# Shaping an antibody Fv against the UPF0235 protein FJW79_00780

The target is FJW79_00780, a UPF0235 protein from Actinomycetota, and the sequence here may be just one domain of it. Its site combines short stretches of strand with two neighbouring loops.

Target sequence: MAGMALPPEVVAPHPDGVVVTVWVVPGASRDEVVGRHGGALRVRVTAPADGGRANRAAAALVARALGGEGGTVISGRASRRKRVVVAGVSAAAAAMRLQSVIGDG

Starting Fv: VH: QVQLQESGPGLVKPSETLSLTCTVSGGSISVILVYWTWIRQSPGKGLEWIGHIAHNGITYYNPSLKSRLTISIDTSKTQFSLKLSSVTAADTAIYYCVRMDLAEVVQIWGQGTMVTVSS VL: DIQMTQSPSSLSASVGDRVTITCQASQDISDDLNWYQQKPGKAPKLLIYDATSLQTGVPSRFSGSGSGTDFTFTISSLQPEDIATYFCQHDGGGLSAFGGGTKVEIK

Predicted complex (target, then binder):
């Protein structure tokens, strides 16, 4: 199927890199990018949903997936839907890397 | 501690350009994940977001003001500024500059400066 | 453009009452909504961010709820020092907009 193009709402330019919309599932068996959840990138993290640990884990996972220098949650800190700024990567490069990570099925 | 102070004329004539500067002390203005922000408050419109500028000069403007608005940043002087052209009485307000930290969710507000547009 | 409709524009309540203020966004803003308190003569103060998260040092009688387009701010037991005007704001990291404000008075 040709559902390979990433929607622009998942990854957008940001002054400090890119901003990625993510849907975070905490307390999972492993850290992984697992596809889409609506207009968000679905990620699973082993960290629990307390003390900001899931946020830091999700931000780090997304940064690694994009080949970025680091990740910071800038919104949705208390909800599953979050926005993460990833430094050191362009929007075009990020979109290409996310497509290869989640596949085009 | 980071502090913000607005400066500029308190009285501006109609059709002229309102020009304000926010001076940042106690820290650098060249920081990531911070929006340097202008907000105004008038009796008729309450709080109104004017716009942001990031350290690298990327701006976001209120669409209703965009055609008259320029926000600039000068990292060497640790200042950011607002210019609003063709002012009318509707632009009379208290103008605030604000440092908005997106990562730590900390806001630092200037004290505000009153600008009156009058003949 | 996202418009924020805040209601009521003013209210009067007794000490100890539960106070509720609402904001409606013209389109889905997820949880990118802040609540501010402004006392006379002062700059606004951020109370709640991300719709439900209480800022450090803010009393627990203040709370926020909602997502999408409909948001609620609550003072569970109004205190005399809570006389102020309250504002909602959409701030998603790009454009932003404030609601019209709610003036809260005692009695």
């Amino acid at each position: 199927m040709a559902g390979m193009a990433l929607p622009p709402e998942v990854v957008a330019p940001h002054p400090d890199g890119v901003v990625v919309t993510v849907w975070v599932v905490p307390g999972a068996s492993r850290d992984e990018v697992v596809g889409r959840h609506g207009g968000a990138l679905r990620v699973r993290v082993t960290a629990p949903a307390d003390g900001g640990r899931a946020n830091r884990a999700a931000a780090a996972l997304v940064a690694r997936a994009l080949g970025g220098e680091g990740g910071t949650v800038i919104s949705g800190r208390a909800s599953r839907r979050k926005r993460v700024v990833v430094a050191g990567v362009s929007a075009a490069a990020a979109a290409m890397r996310l497509q290869s990570v989640i596949g085009d099925g | 501690q980071v502090q913000l102070q607005e400066s500029g004329p308190g009285l501006v004539k109609p059709s002229e350009t309102l020009s304000l500067t926010c001076t940042v002390s106690g820290g650098s203005i060249s920081v990531i994940l911070v929006y340097w922000t202008w907000i105004r408050q008038s009796p008729g419109k309450g709080l109104e977001w004017i716009g942001h500028i990031a350290h690298n000069g990327i701006t976001y403007y209120n669409p209703s003001l965009k055609s008259r608005l320029t926000i600039s940043i000068d990292t060497s002087k640790t200042q950011f500024s607002l210019k609003l052209s063709s002012v009318t009485a509707a632009d009379t307000a208290i103008y605030y500059c604000v440092r908005m930290d997106l990562a730590e969710v900390v806001q630092i507000w200037g004290q505000g400066t009153m600008v009156t547009v009058s003949s | 453009d996202i418009q924020m409709t805040q209601s009521p524009s003013s209210l009067s309540a007794s000490v100890g009452d539960r106070v509720t203020i609402t904001c409606q966004a013209s389109q889905d803003i997820s949880d990118d909504l802040n609540w501010y308190q402004q006392k006379p003569g002062k700059a606004p103060k951020l109370l709640i961010y991300d719709a439900t998260s209480l800022q450090t040092g803010v009393p627990s009688r203040f709370s926020g709820s909602g997502s999408g387009t409909d948001f609620t701010f609550t003072i569970s037991s109004l205190q005399p020092e809570d006389i102020a005007t309250y504002f909602c704001q959409h701030d998603g990291g790009g454009l932003s907009a404030f609601g019209g404000g709610t003036k809260v008075e005692i009695k």

Numbering runs sequentially along each chain, not by an antibody scheme. Binder residues always carry VH or VL, and all others belong to the target. Every structure and binding outcome here comes from computer prediction, with nothing measured at the bench.

At the start, VH meets the loop holding H14, P15 and D16, along with strand residues T72, I74 and V85. VL meets S75, the loop from G76 to S79, and R83. Both chains reach R77. Each step alters the baseline, meaning the best design so far.

## Step 1

Does VH L33→A / VH L102→Y / VL D50→W make the Fv a weaker predicted binder? Yes, far weaker, and the baseline stays.

The variant cannot be placed reliably, so its contacts are unknown. In the baseline, VH L33 lies against D16, T72 and V85, and VH L102 against I74. VL D50 forms a salt bridge with R77 and hydrogen-bonds to the G76 and R77 backbone. Alanine offers less surface and tryptophan has no charge, but no single change can be blamed.

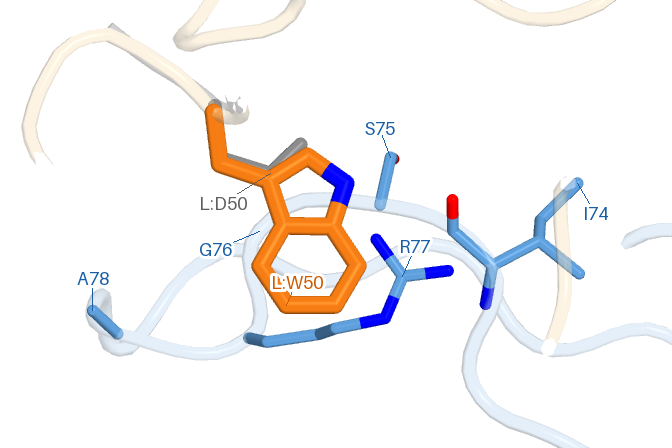
VL D50→W is overlaid on the earlier pose near I74 to A78, with the old side chain gray, the new one orange and target residues blue. In every panel, a dashed line is a polar contact in that particular model; some don't hold up in repeat predictions, and the text doesn't count them.

## Step 2

Does the VH A54→Y / VH L102→Y variant still hold the target as well as before? No, it is predicted to hold less well, and is dropped.

In CDR-H2, VH Y54 keeps alanine's contact with P15 and adds a hydrogen bond to D16. In CDR-H3, VH Y102 preserves leucine's contacts with I74 and R77. However, VH L33 and VH H55 lose their hydrogen bonds to D16, and VH Y35 loses its bond to H14. The added bulk may disturb this polar network.

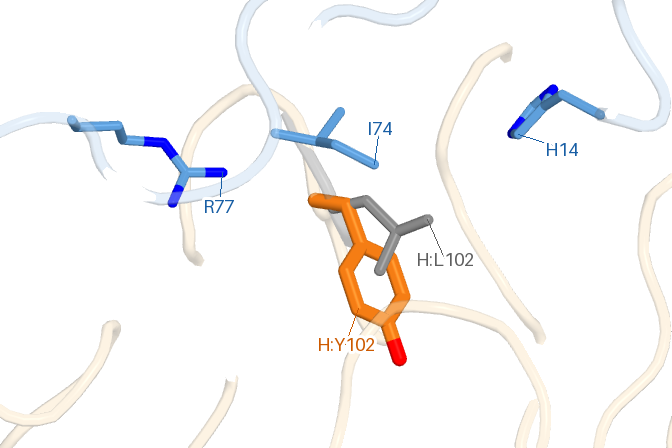
VH L102→Y is shown with H14, I74 and R77.

## Step 3

True or false: VH I58→V / VL D50→S alters predicted binding very little. True, and the baseline stands.

VH V58 rests on P15 as isoleucine did. VL S50 only grazes R77, giving up aspartate's salt bridge and backbone bonds. The pose moves, and VL D32 loses its salt bridge with R83. New contacts may compensate: VL S30 hydrogen-bonds to S79, VL D31 meets G76, and VH N56 settles against P15.

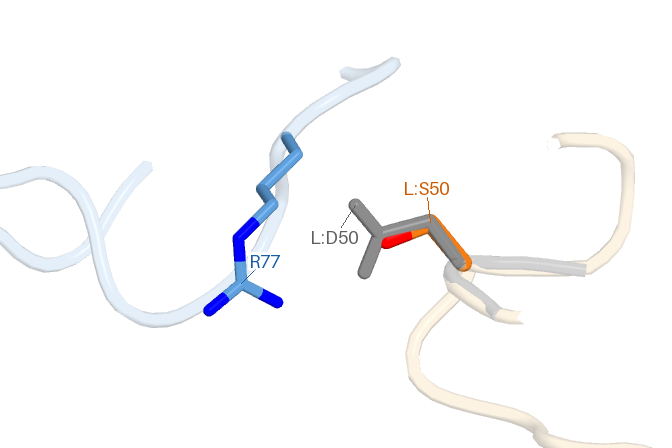
VL D50→S is shown beside R77, with the old binder overlaid on the new pose.

## Step 4

Does VH I58→F / VH V105→W weaken predicted binding? Yes, greatly, so neither is kept.

VH F58 still meets P15. In CDR-H3, VH V105 lay against R77, whereas the much larger tryptophan only skims I74 and R77. VL D50 also loses contact with S75. One of the rings may fit poorly, though these modest contact differences do not explain so large a fall.

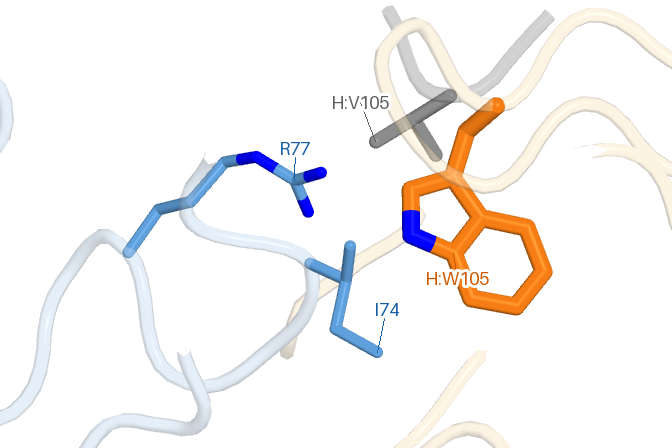
VH V105→W is shown with I74 and R77.

## Step 5

Is VH I32→L / VH V105→A / VL G92→F expected to hold on as well as before? Yes, about as well, and the baseline remains.

VH L32 sits against D16 just as its isomer did. VH A105 retains only a faint touch on R77. In CDR-L3, VL F92 loses glycine's backbone hydrogen bond to R83 and finds no lasting partner. Neither diminished contact appears essential.

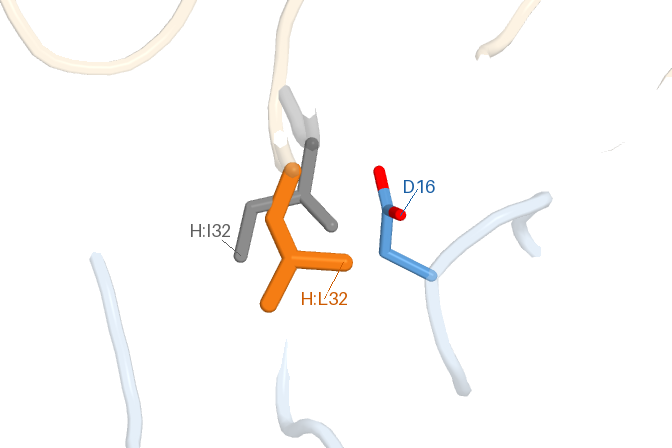
VH I32→L is shown beside D16.

## Step 6

True or false: VH I32→V / VH A54→I / VL Y49→P makes little difference to modelled binding. False; it deteriorates sharply, and all are discarded.

No dependable complex emerges. In the baseline, VH I32 touches D16, VH A54 touches P15, and framework residue VL Y49 hardly reaches R77. Isoleucine could crowd P15, or proline, which lacks a backbone NH, could distort the framework before CDR-L2. This step cannot separate those possibilities.

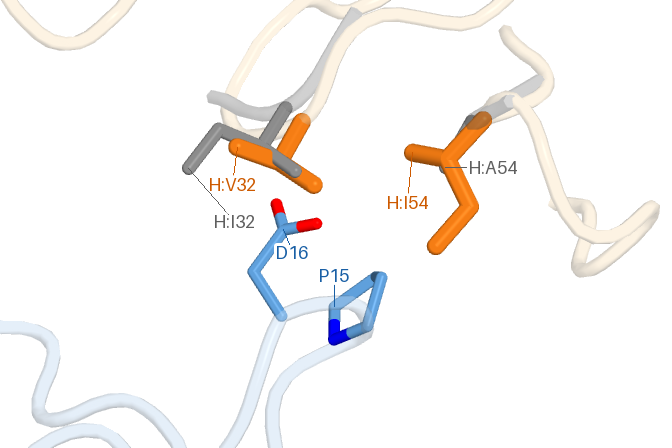
VH A54→I and VH I32→V are overlaid on the earlier pose beside P15 and D16.

## Step 7

Does VH I32→K / VH N56→S / VL G93→V give a weaker predicted binder? No, a stronger one, which becomes the baseline.

VH K32 keeps the contact with D16, without a salt bridge. VH S56 gives up asparagine's hydrogen bond to the P15 backbone. In CDR-L3, VL V93 nestles against V19 and R83, where glycine scarcely reached R83, while VL G92 loses its backbone bond to that arginine. Valine's new nonpolar surface is a plausible source of the gain, but it is not tested alone.

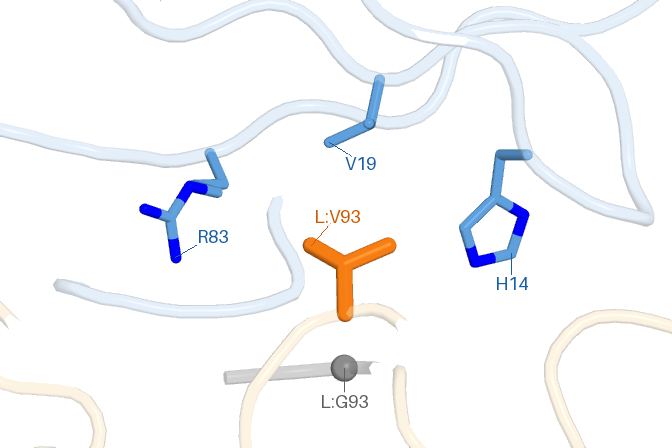
VL G93→V is shown with H14, V19 and R83.

## Step 8

Does VH L33→R / VH Y60→F / VL D31→G hold the target as well as the new baseline? No, its predicted hold is far poorer, and it is set aside.

The variant has no trustworthy placement. Arginine puts a long, charged side chain where VH L33 met T72 and V85, and glycine removes the side chain of VL D31, which hydrogen-bonded to S79. VH F60 lacks only the hydroxyl of a tyrosine that lay on P15. Charge beside nonpolar V85 is one possible cause.

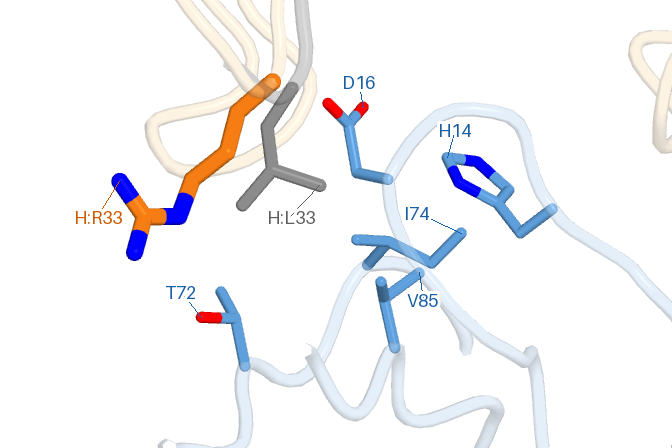
VH L33→R is overlaid on the earlier pose among H14, D16, T72, I74 and V85.

## Step 9

True or false: VH L33→F / VH Y60→F / VL S30→G leaves predicted binding nearly unchanged. False; it declines, and the baseline holds.

VH F33 keeps leucine's contacts and extends to A87, while VH F60 stays on P15. VL G30 loses only a marginal touch on R81. Elsewhere, VH A103 reaches T72 and VL D32 bonds to S75. These contacts do not account for the decline, a reminder that touching more residues need not mean fitting better.

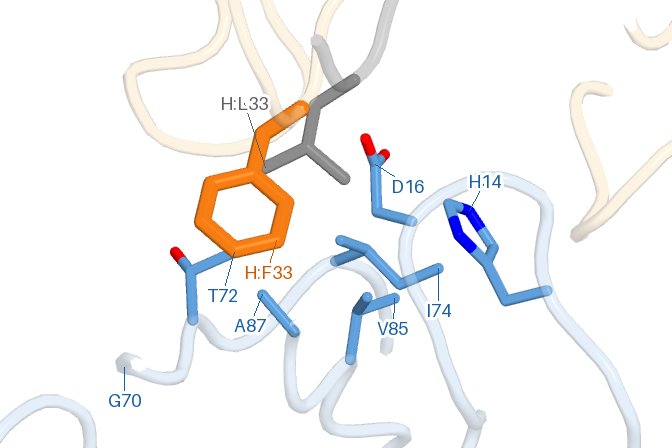
VH L33→F is shown with nearby residues including D16, T72, V85 and A87.

## Step 10

Does VL G94→Y weaken the predicted hold on the target? No, it strengthens it, and the change is carried forward.

Glycine at this CDR-L3 position has no stable contact. Tyrosine reaches the strand and hydrogen-bonds to the P13 backbone. As the only change, it earns the credit. Its length and polar tip probably let it use a backbone group that glycine could not reach.

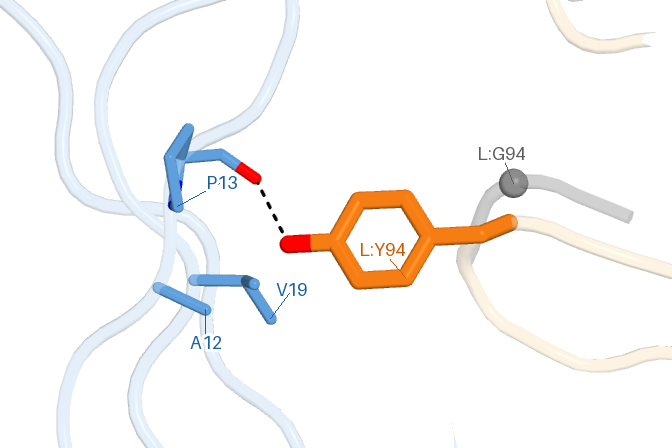
VL G94→Y is shown with A12, P13 and V19.

## Step 11

Does the VL D31→S / VL D50→S variant grip as well as before? No, its computed grip is weaker, and both aspartates stay.

VL S31 keeps the bond to S79 and adds contact with A78, including a backbone hydrogen bond. VL S30 and VL D32 gain hydrogen bonds too. But VL S50 merely brushes R77 and A78, without the salt bridge or backbone bonds. Since that serine is tolerated in step 3, the cost may come from removing both negative charges near an arginine-rich surface, or from the different baseline.

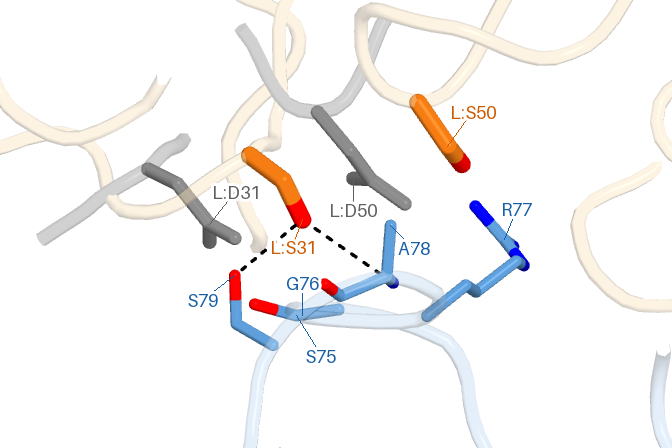
VL D50→S and VL D31→S are shown along S75 to S79.

## Step 12

True or false: VH Y35→N / VH V105→R / VL D50→H has little effect on predicted binding. False; it worsens, and nothing is adopted.

The shorter VH N35 loses tyrosine's hydrogen bond to H14. VH R105 and VL H50 both bond to the I74 backbone but give up their contacts with R77, including the salt bridge. The bonds from VH L102 to R77 and VL D31 to S79 also go, although VH A103 picks up one to R77. Adding positive charge while removing negative charge probably suits this basic loop poorly.

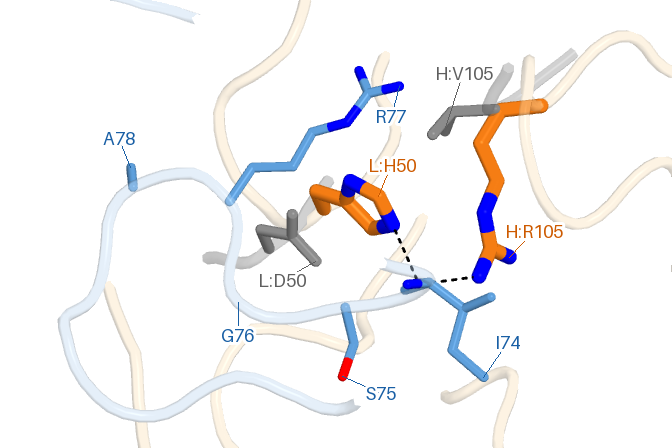
VL D50→H and VH V105→R are shown along I74 to A78.

## Step 13

Is VL S30→Y / VL S53→I predicted to make a weaker binder? No, a stronger one, and both enter the baseline.

Each serine is only just in reach of the target. In CDR-L1, VL Y30 now lies against R81, and in CDR-L2, VL I53 covers R77 and A78. VL D50 also sits more closely on R77. Arginine has a flat head and a hydrocarbon stem, so rings and aliphatic groups can both rest against it. Either change, or both, may supply the gain.

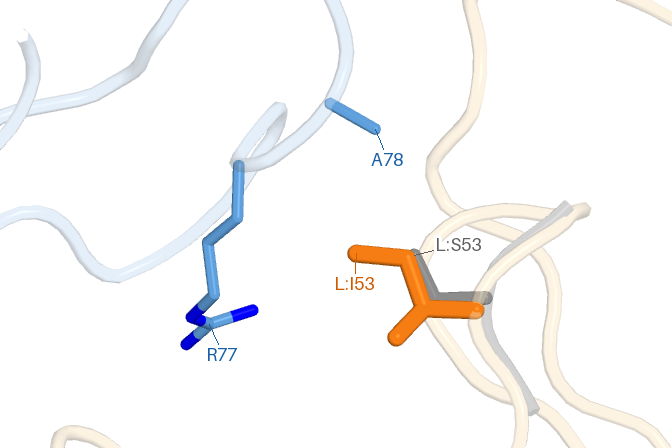
VL S53→I is shown with R77 and A78.

## Step 14

Does VH Y60→F / VL Y30→F / VL Y49→H hold on as well as before? Yes, about equally in the prediction, so the baseline is retained.

The phenylalanines keep the tyrosines' contacts, VH F60 with P15 and VL F30 with R81, suggesting that neither hydroxyl is needed. VL H49 remains at the fringe of R77. This also makes VH Y60→F an unlikely cause of the declines in steps 8 and 9.

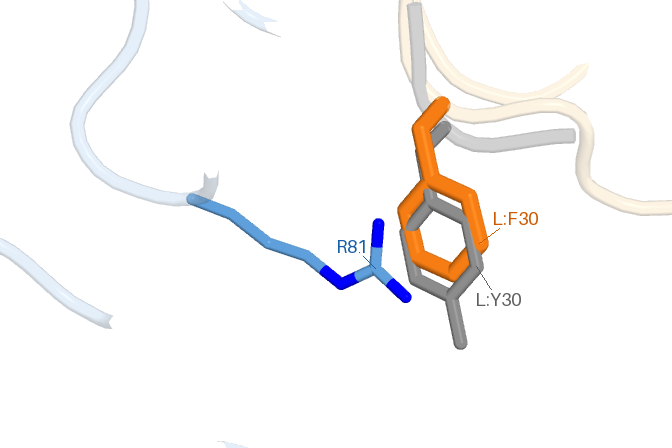
VL Y30→F is shown beside R81.

## Step 15

True or false: VL Y30→H alters modelled binding very little. True, and tyrosine stays.

Histidine lies against R81 as tyrosine does and adds a hydrogen bond to it. That bond brings no clear benefit, perhaps because an exposed arginine bonds just as readily to water. Ring contact seems to be what the two share.

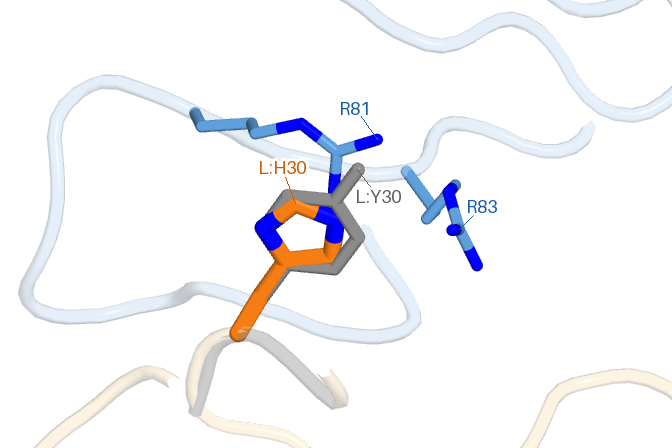
VL Y30→H is shown with R81 and R83.

## Step 16

Does VH K32→R / VL Y30→D / VL V93→E weaken expected binding? Yes, and the baseline is kept.

VH R32 touches D16 as lysine did. VL D30 trades ring contact for a salt bridge with R81. VL E93 hydrogen-bonds to H14 but leaves V19 and R83. The new polar bonds apparently fail to repay the lost nonpolar contact, so an arginine-rich site does not welcome acids everywhere.

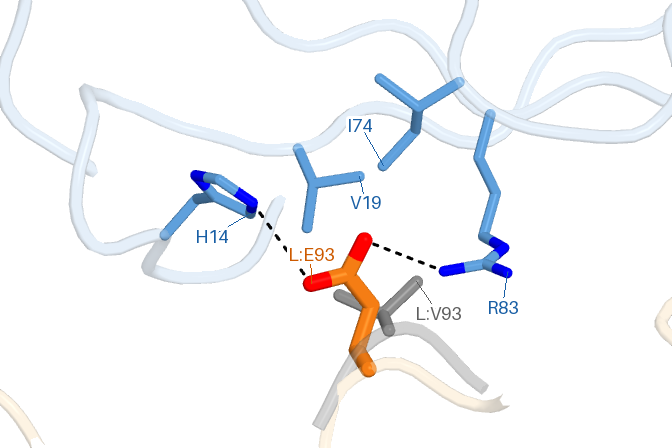
VL V93→E is shown with H14, V19, I74 and R83.

## Step 17

Does the VH L33→V / VL I53→R variant hold the target as well as before? No, it is predicted to hold less well, and is not kept.

The shorter VH V33 retains the backbone bond to D16 but no longer rests against D16, T72 or V85. VL R53 stays on A78 and swaps isoleucine's close contact with R77 for a bond to its backbone, bringing like charges near each other. Either change could outweigh the new salt bridge between VH K32 and E69.

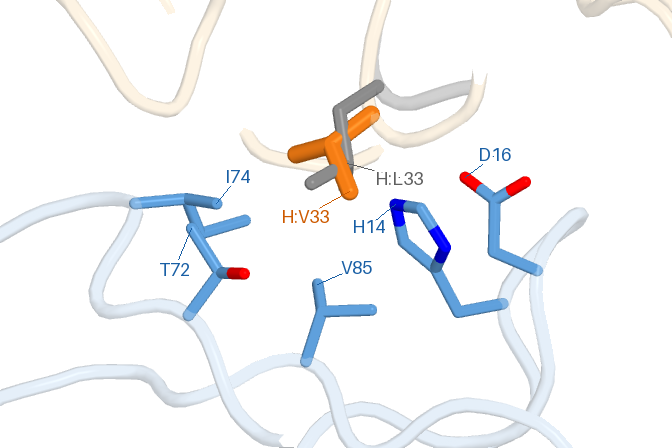
VH L33→V is shown with H14, D16, T72, I74 and V85.

## What this target wants

The best design is the baseline from step 13, carrying VH I32→K / VH N56→S / VL S30→Y / VL S53→I / VL G93→V / VL G94→Y. It is predicted to bind far better than the start, with a confidently modelled interface.

Final Fv: VH: QVQLQESGPGLVKPSETLSLTCTVSGGSISVKLVYWTWIRQSPGKGLEWIGHIAHSGITYYNPSLKSRLTISIDTSKTQFSLKLSSVTAADTAIYYCVRMDLAEVVQIWGQGTMVTVSS VL: DIQMTQSPSSLSASVGDRVTITCQASQDIYDDLNWYQQKPGKAPKLLIYDATILQTGVPSRFSGSGSGTDFTFTISSLQPEDIATYFCQHDGVYLSAFGGGTKVEIK

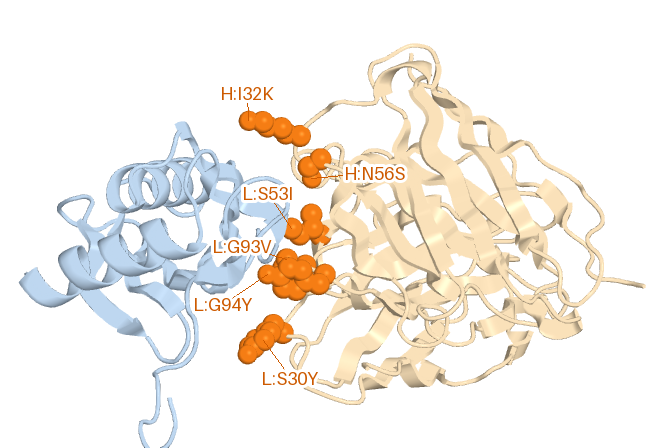
The final complex is shown with the target pale blue, the binder pale orange and side chains that differ from the start as orange spheres.

On VH, the predictions favor leucine at VH 33, spanning D16, T72 and V85. Every variant with a smaller, larger or charged residue there fares worse, though always alongside other changes. They also favor keeping the hydrogen bonds from VH Y35 to H14 and VH H55 to D16. Around P15, the favored set is a small VH A54, an aliphatic residue at VH 58 and a ring at VH 60. VH L102 and VH V105 supply modestly sized nonpolar contacts at I74 and R77.

On VL, the predictions favor side chains that reach nearby target surface: a ring at VL 30 against R81, isoleucine at VL 53 over R77 and A78, and valine at VL 93 against V19 and R83. Tyrosine at VL 94, bonding to the P13 backbone, is the only gain traced to a single change. Aspartates at VL 31 and VL 50 suit S79 and R77, although the latter is replaceable in one setting.

The predictions argue against extra bulk at VH 54, VH 102 and VH 105, positive charge near R77, and trading snug nonpolar contacts for new polar bonds. Those cautions are inferences from changes made in combination.